Substitutions in a minibinder against a clostridial HTH IS21-type domain-containing protein

The target was an HTH IS21-type domain-containing protein from Clostridia, modelled as this sequence: MLGMEMHTTIKTLFTKGYNKSSIARMLNIDRKTVRKVLKVLNDKDFIERKERISILDPYKEYIAIQVSKGLSAQRIYQDLKSEMEYSGSYDTVKNMQQKLEEIPLKPLWF

The starting design was a 77-residue minibinder: NAINMQTPIFTIAFDQATGVYAQVRKARRELAAAGGEDRKEAEENLAEVEEEFEQAFESFMTHFERLMRLLEEAANQ

Folding the sequences together gives this model.
């Protein structure tokens, strides 16, 4: 049985826009387990998620990996802007770092 | 250097797509084995993971095409 902190982490990631496959990858657990936990979400949580674009975004995983290596949000943003067609702002990168730090259990690659 | 930045992004997109594809294959096997009361749930699960794969595959193709353009541009210098 998964602990309550794992259930909370799964629900938190889902409401932040990660899809079930991404959550399973981040936490190194079976997608079926993620699906089972998420079946009990209340209508408010589901409505809020429905209004967001649910995307598997390699930039988000890239940012999380760089944060885990100790790179600053400013360094990560500068690298993305200078070398990539990254359309986000510095605040977007900083906010993603902070959101990942709010998660009760760290993802495996965080 | 754009190639050095695009390579890890492509690699992540590739790993995401192949990982989701493995989940599609698992969902297909579960649907094929499902009977009676379990069949509708297995169909819904497959539809969900197929949508996730479509998104992951589109991301993979986008980043693959960008990497190929960058490599071709470098080869023409």
């Amino acid at each position: 049985m998964l602990g309550m902190e794992m259930h909370t982490t799964i629900k938190t990631l889902f409401t932040k826009g990660y899809n079930k496959s991404s959550i399973a990858r981040m936490l190194n657990i079976d997608r079926k387990t993620v699906r089972k936990v998420l079946k009990v979400l209340n209508d408010k949580d589901f409505i809020e998620r429905k209004e967001r674009i649910s995307i598997l975004d390699p930039y988000k995983e890239y940012i999380a990996i760089q944060v885990s290596k100790g790179l600053s949000a400013q360094r990560i943003y500068q690298d993305l802007k200078s070398e990539m067609e990254y359309s986000g702002s510095y605040d977007t990168v900083k906010n993603m770092q902070q959101k990942l730090e709010e998660i009760p259990l760290k993802p495996l690659w965080f | 250097n754009a190639i050095n930045m695009q390579t890890p992004i492509f690699t992540i997109a590739f790993d995401q797509a192949t990982g989701v594809y493995a989940q599609v294959r698992k969902a297909r096997r579960e649907l094929a084995a499902a009977g009676g009361e379990d069949r509708k749930e297995a169909e819904e699960n497959l539809a969900e993971v197929e949508e996730e794969f479509e998104q992951a595959f589109e991301s993979f193709m986008t980043h693959f095409e960008r990497l190929m353009r960058l490599l071709e541009e470098a080869a023409n210098q």

All structures and effects on binding were computed rather than measured.

The first mutant, A13D/Q16W, was predicted to bind far less readily than the starting design. In the binder's first helix, A13 had rested against target P58, while Q16 had packed against target R25 and L56 and hydrogen-bonded to E61. The mutant could not be placed reliably, and either the new charge or the bulky ring may have been responsible.

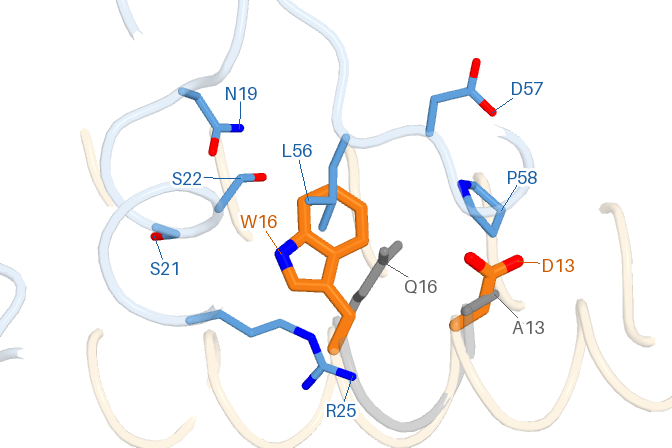
A13D/Q16W overlaid on the earlier pose near target R25, L56 and P58, with old side chains in gray, new ones in orange and target residues in blue. These views use one predicted model apiece and draw its polar contacts as dashes; a bond that most other predictions lack is treated as absent in the text.

For E30D/E52S/A56M, predicted affinity fell sharply. Binder E30 and A56 had only grazed the target, whereas E52, in the second helix, had a hydrogen bond to target S21 and a salt bridge to R31. Losing that carboxylate was a plausible cause, although it was not tested separately and no dependable complex emerged.

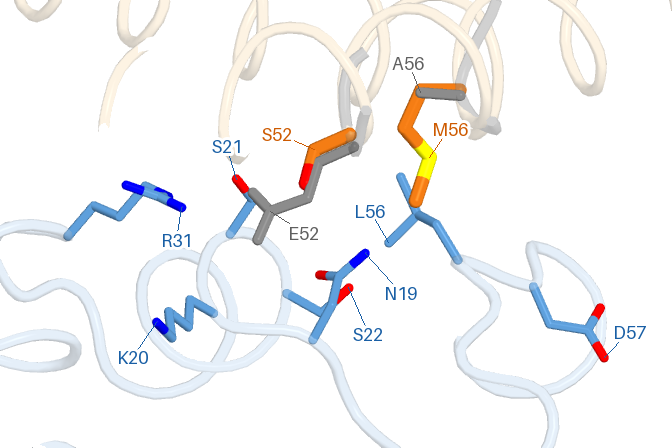
E52S/A56M overlaid on the earlier pose near target N19, S21, R31 and L56.

Q55N weakened predicted binding. Binder Q55 had made only marginal contact with target S54 and I55, and the mutant's placement was uncertain, so the contacts did not explain the loss.

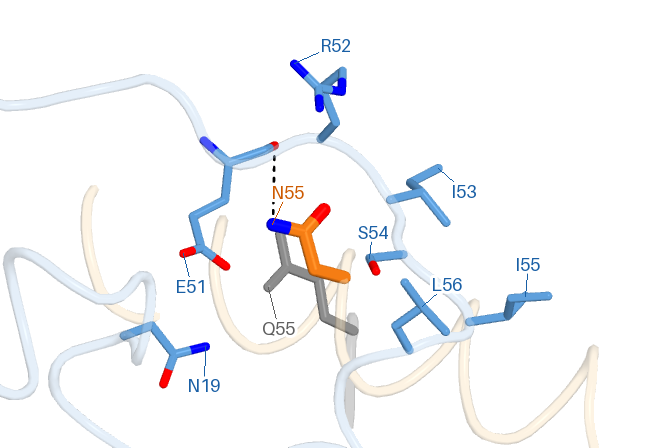
Q55N beside target R52, S54 and I55.

Modelling N45D/E52K/R66V suggested much poorer binding, with no trustworthy arrangement of the chains. Binder N45 had hydrogen-bonded to target R31 and R35, while binder E52 and R66 had paired with target R31 and E85, respectively. Lysine may have been repelled by R31, and valine could form no salt bridge, but the effects were inseparable.

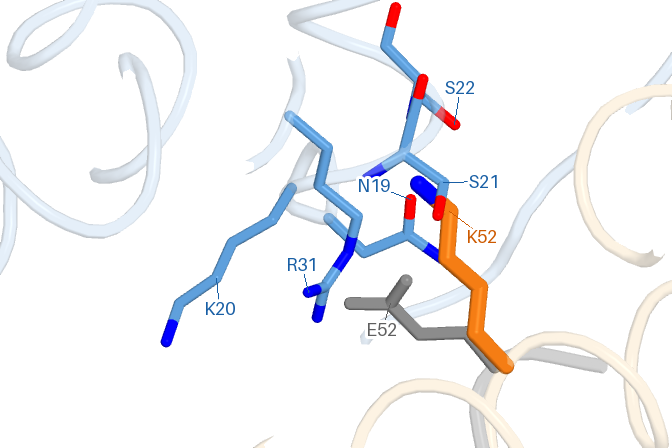
E52K overlaid on the earlier pose near target N19, S21 and R31.

With Q16W/E41L/Q55E in place, the binder was predicted to fall far short of the starting design. No reliable complex was obtained. Replacing the amide that bonded to target E61 may have mattered, as may removing binder E41's salt bridges to target R35 and K39.

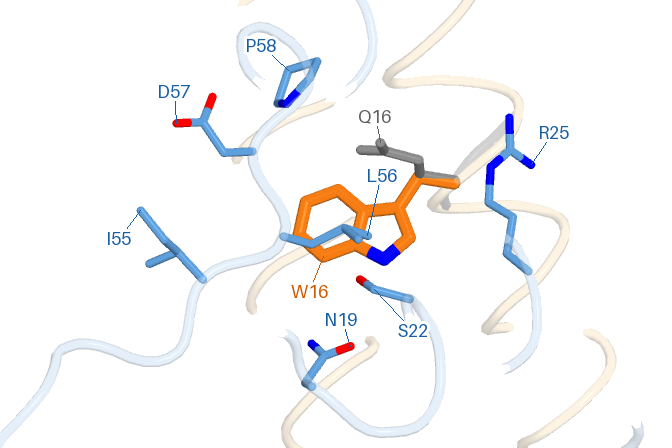
Q16W overlaid on the earlier pose near target R25, L56 and P58.

The complex bearing I9M/E41I was expected to be much looser, and its geometry was uncertain. Binder I9 had nestled against target Y59, Y62 and M84, a hydrophobic patch that flexible methionine might fill less well. Binder position 41 had also lost its charge again, so neither substitution could be singled out.

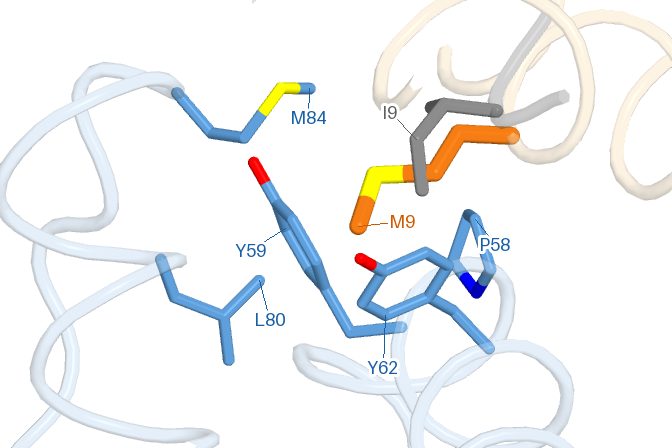
I9M beside target Y59, Y62 and M84.

Carrying E48D, the binder was predicted to engage the target more readily. Binder E48, in the second helix, had formed salt bridges with target K20, R31 and R35. Aspartate kept the bridge to R31 and hydrogen-bonded to target S21 and the backbone of K20 and S21, while its own backbone bonded to N19. The shorter side chain probably suited this site because exposed backbone amides at the start of a helix welcome a carboxylate. Elsewhere, binder D38 and E41 gained salt bridges to target K32 and R31, respectively. This mutant became the best design so far.

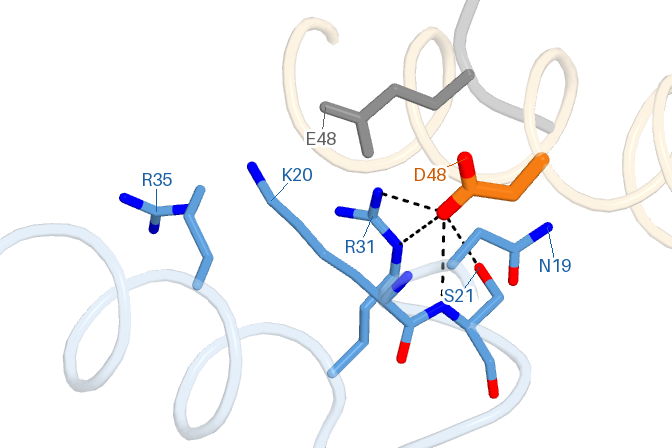
E48D beside target N19, K20, S21 and R31.

When A13D alone was added to that design, predicted affinity dropped steeply. Aspartate still touched target P58, but binder Q16 lost its contact with that proline. Pressing a charge against a nonpolar ring probably cost hydration without supplying a partner, which could also have harmed the first mutant.

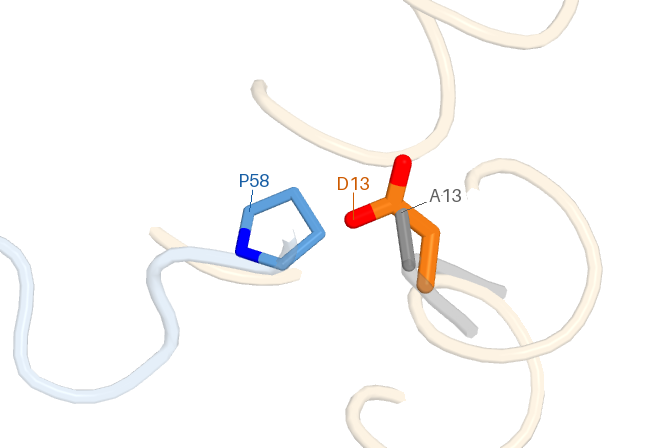
A13D beside target P58.

V20I/R66V reduced the modelled strength of binding. Binder position 20 remained at the fringe of target L56, while position 66, which in this background had leaned on target M84, lost steady contact. The backbone hydrogen bond from binder A2 to target E83 also disappeared. Valine may have been too short at 66, although its effect was not isolated.

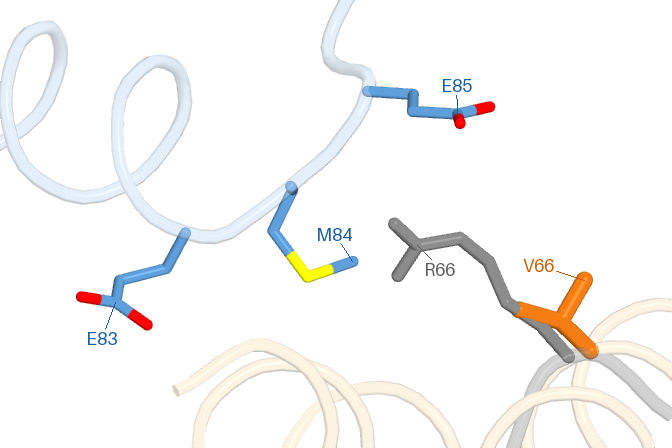
R66V near target E83, M84 and E85.

Calculations on P8S/D15K/E41D suggested better binding, and all three substitutions were carried forward. Binder S8 lay against target Y62 as proline had, and position 15 had no lasting contact before or after. Binder D41 retained the salt bridges to target R31 and R35 but gave up a hydrogen bond to the K32 backbone. Nearby pairings shifted: binder E30 gained a bridge to target R31, binder D48 lost its own, and binder E44 switched from target R31 to R35. The acidic residues may have fitted this basic surface better, but no single substitution could be credited.

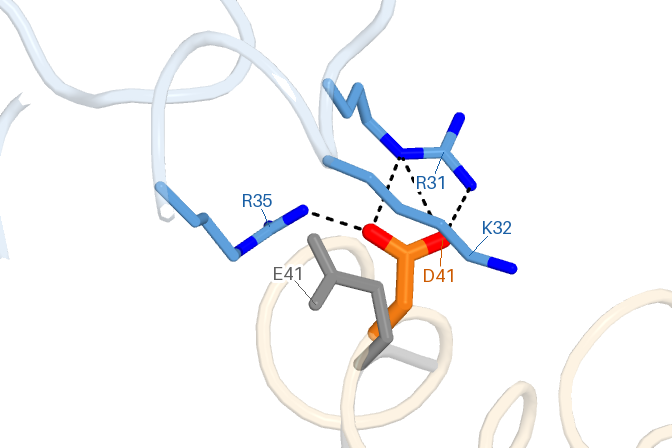
E41D beside target R31, K32 and R35.

With V20A/D48E/Q55F, predicted binding lagged far behind the best design so far. Binder E48 regained a salt bridge to target R31 but lost hydrogen bonds to N19 and the K20 backbone. Binder F55 packed against target R52 and S54 without glutamine's bond to the R52 backbone, and binder A20 stayed peripheral. Despite the accompanying changes, the result was consistent with a preference for aspartate at 48.

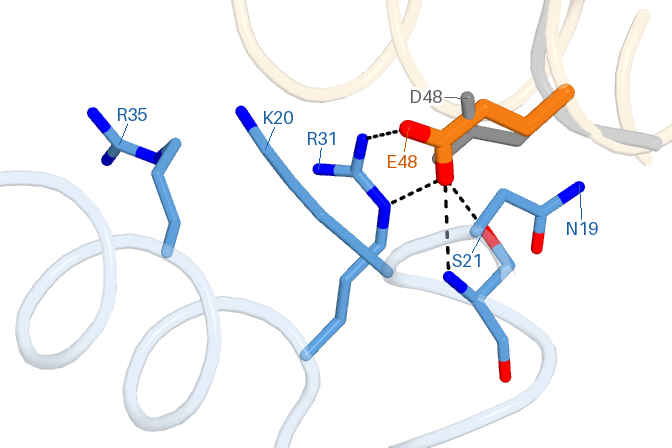
D48E beside target N19, K20, S21 and R31.

The complex bearing Q55N/F64H was predicted to be tighter, making this the best design so far. Binder N55 stayed against target S54 but lost the bond to the R52 backbone, and position 64 made no steady contact as either residue. Binder V20 now packed against target L56, and binder E52 exchanged a salt bridge to target R25 for a hydrogen bond to S54. Since Q55N alone had been unfavorable in the starting design, the gain may have depended on F64H or on the intervening substitutions.

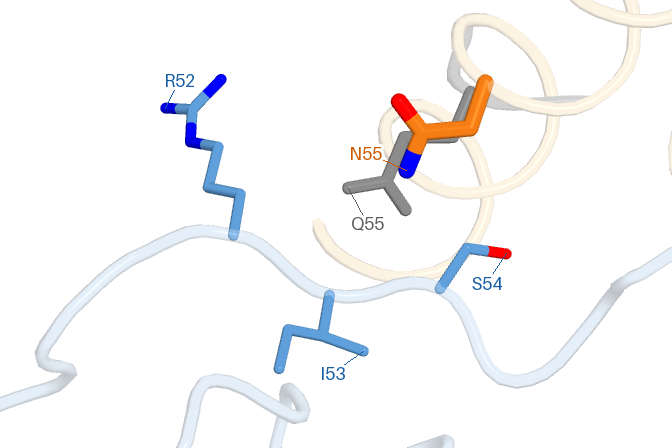
Q55N beside target R52, I53 and S54.

The Q16K/R66M mutant was computed to bind far less readily and had no well-defined placement. Binder Q16 had lain across target L56 and P58 while bonding to E61, and binder R66 had made a hydrogen bond to target Y59 and a salt bridge to E85. Lysine may have suited the partly nonpolar site poorly, and methionine could not reproduce arginine's polar contacts.

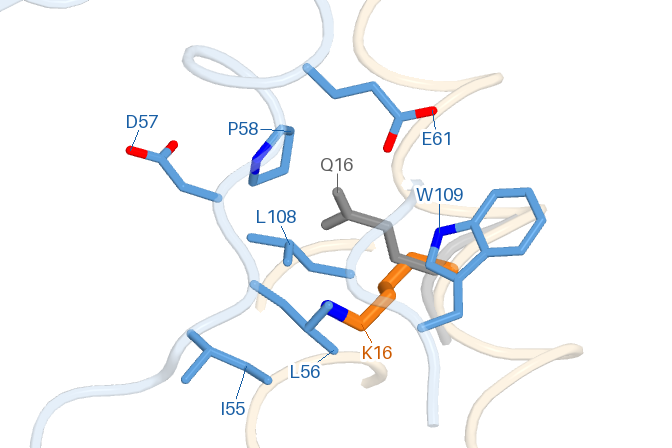
Q16K overlaid on the earlier pose near target L56, P58 and E61.

For A13M, predicted affinity declined. Methionine maintained contact with target P58, and binder K15 gained a salt bridge to target E61, but contacts were lost elsewhere, including that of binder H63 with target Y59. Together with A13D, this suggested that position 13 had little room for anything larger than alanine.

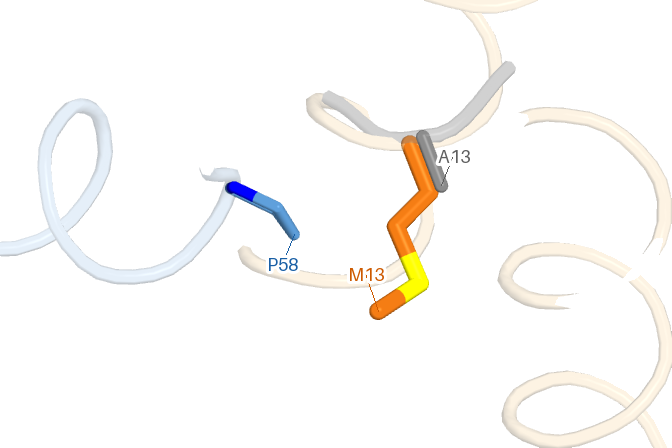
A13M beside target P58.

Q16R/E44D greatly weakened predicted binding and left the complex unresolved. Arginine displaced the glutamine that bonded to target E61, while aspartate shortened a side chain that had reached target K20 and R35. Either could have been costly, but a positive charge near E61 again brought no evident benefit.

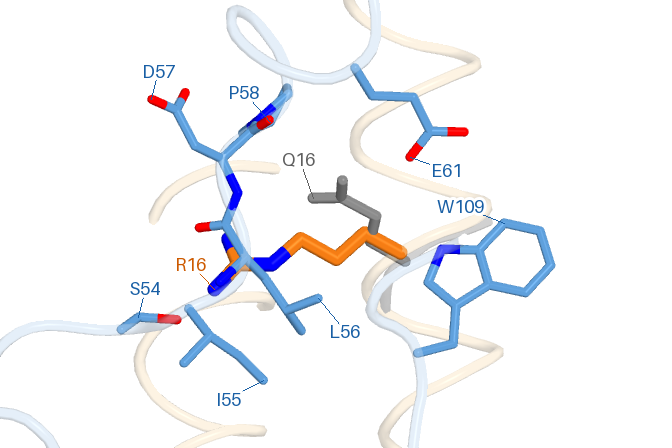
Q16R overlaid on the earlier pose near target L56, P58 and E61.

Modelling M5H/E52N pointed to much poorer binding. Binder M5 had been seated among target Y62, D79, L80, E83 and M84; histidine hydrogen-bonded to Y62 and E83 but no longer reached D79 or L80. Binder N52 kept a hydrogen bond to target N19 and lost those to S22 and S54. Reduced packing and a thinner polar network may both have contributed.

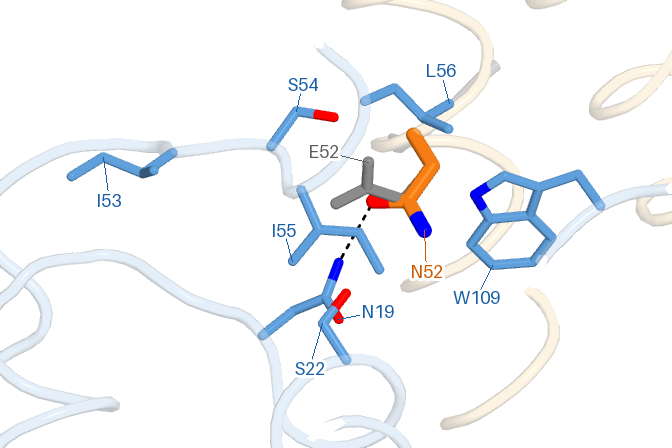
E52N beside target N19, S22, S54 and W109.

With Q16L in place, the binder was predicted to underperform the best design so far. Leucine preserved the packing against target L56 and P58 but could not hydrogen-bond to E61, and binder I12 lost contact with target I65. This isolated substitution suggested that glutamine's amide contributed something that packing alone could not replace.

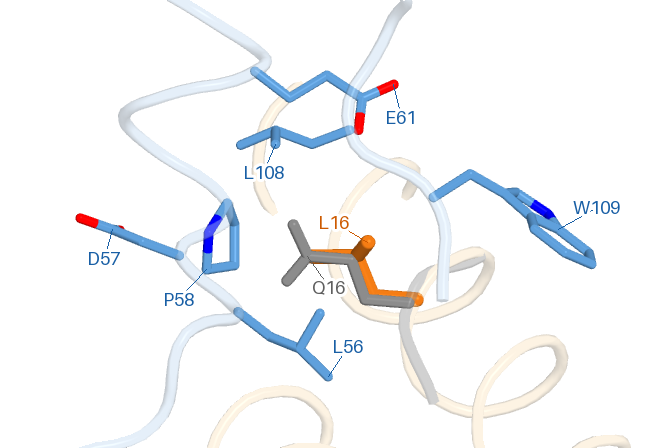
Q16L beside target L56, P58 and E61.

The complex with Q16M/N45E/D48E was expected to be far looser and could not be modelled with confidence. Each replaced residue had supplied hydrogen bonds: binder Q16 to target E61, binder N45 to target S21, and binder D48 to target N19, K20 and S21. Disturbing them together probably accounted for the loss.

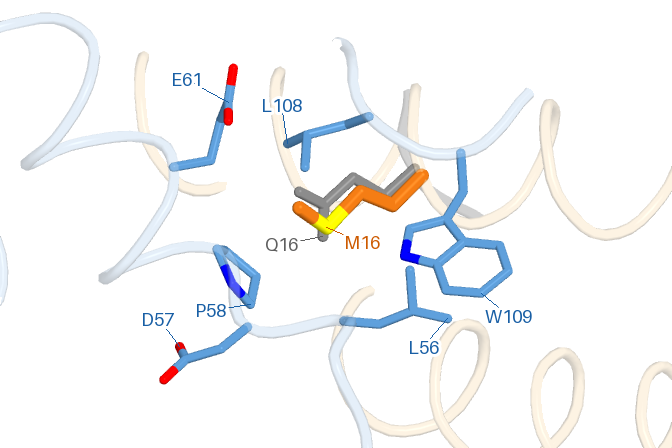
Q16M beside target L56, P58 and E61.

Carrying D41A, the binder was predicted to bind far less readily, with no reliable placement. Binder D41 had formed salt bridges with target R31 and R35 and rested against K32. Alanine lacked the charge, as had leucine and isoleucine in earlier unfavorable mutants, which implied that an acid here helped anchor the second helix.

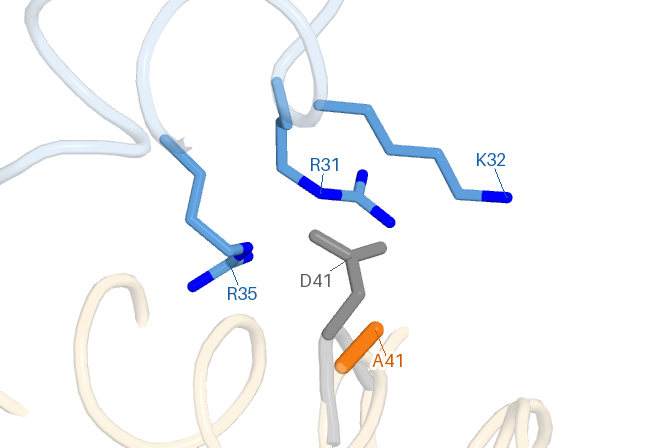
D41A overlaid on the earlier pose near target R31, K32 and R35.

The best design overall carried P8S/D15K/E41D/E48D/Q55N/F64H. Its interface was modelled with confidence, and it was predicted to bind far better than the starting design. Its sequence was: NAINMQTSIFTIAFKQATGVYAQVRKARRELAAAGGEDRKDAEENLADVEEEFENAFESFMTHHERLMRLLEEAANQ

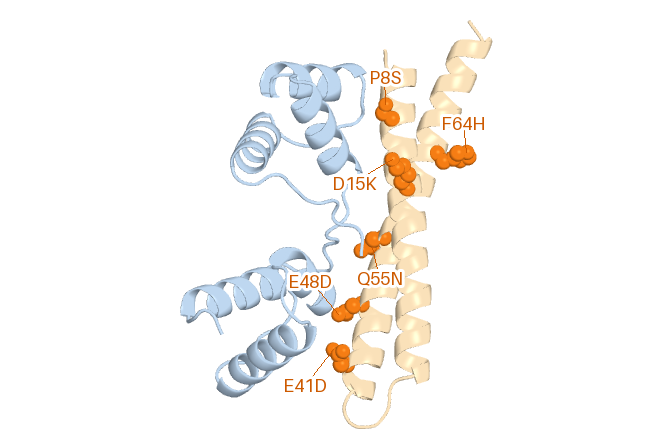
The final complex, with the target in pale blue, the binder in pale orange and side chains that differ from the start as orange spheres.

Overall, the predictions favored a binder that matched two different surfaces. On the first helix, hydrophobic M5, I9 and I12 covered the patch around target Y62 and M84. Small, nonpolar A13 suited target P58, and neutral Q16 combined packing with a hydrogen bond to target E61. Larger or charged residues at 13 were disfavored, as was every mutant that replaced Q16, although only leucine was tested alone there.

On the second helix, the predictions favored acids at 41 and 44 facing the basic surface around target R31 and R35, and aspartate rather than glutamate at 48, against target N19 to S21. Evidence from combined substitutions also supported keeping binder E52 for its hydrogen bonds and R66 for its reach toward target E85. The changes to avoid were removing the charge at 41, lengthening the side chain at 48, and giving up the polar contacts at 52 and 66.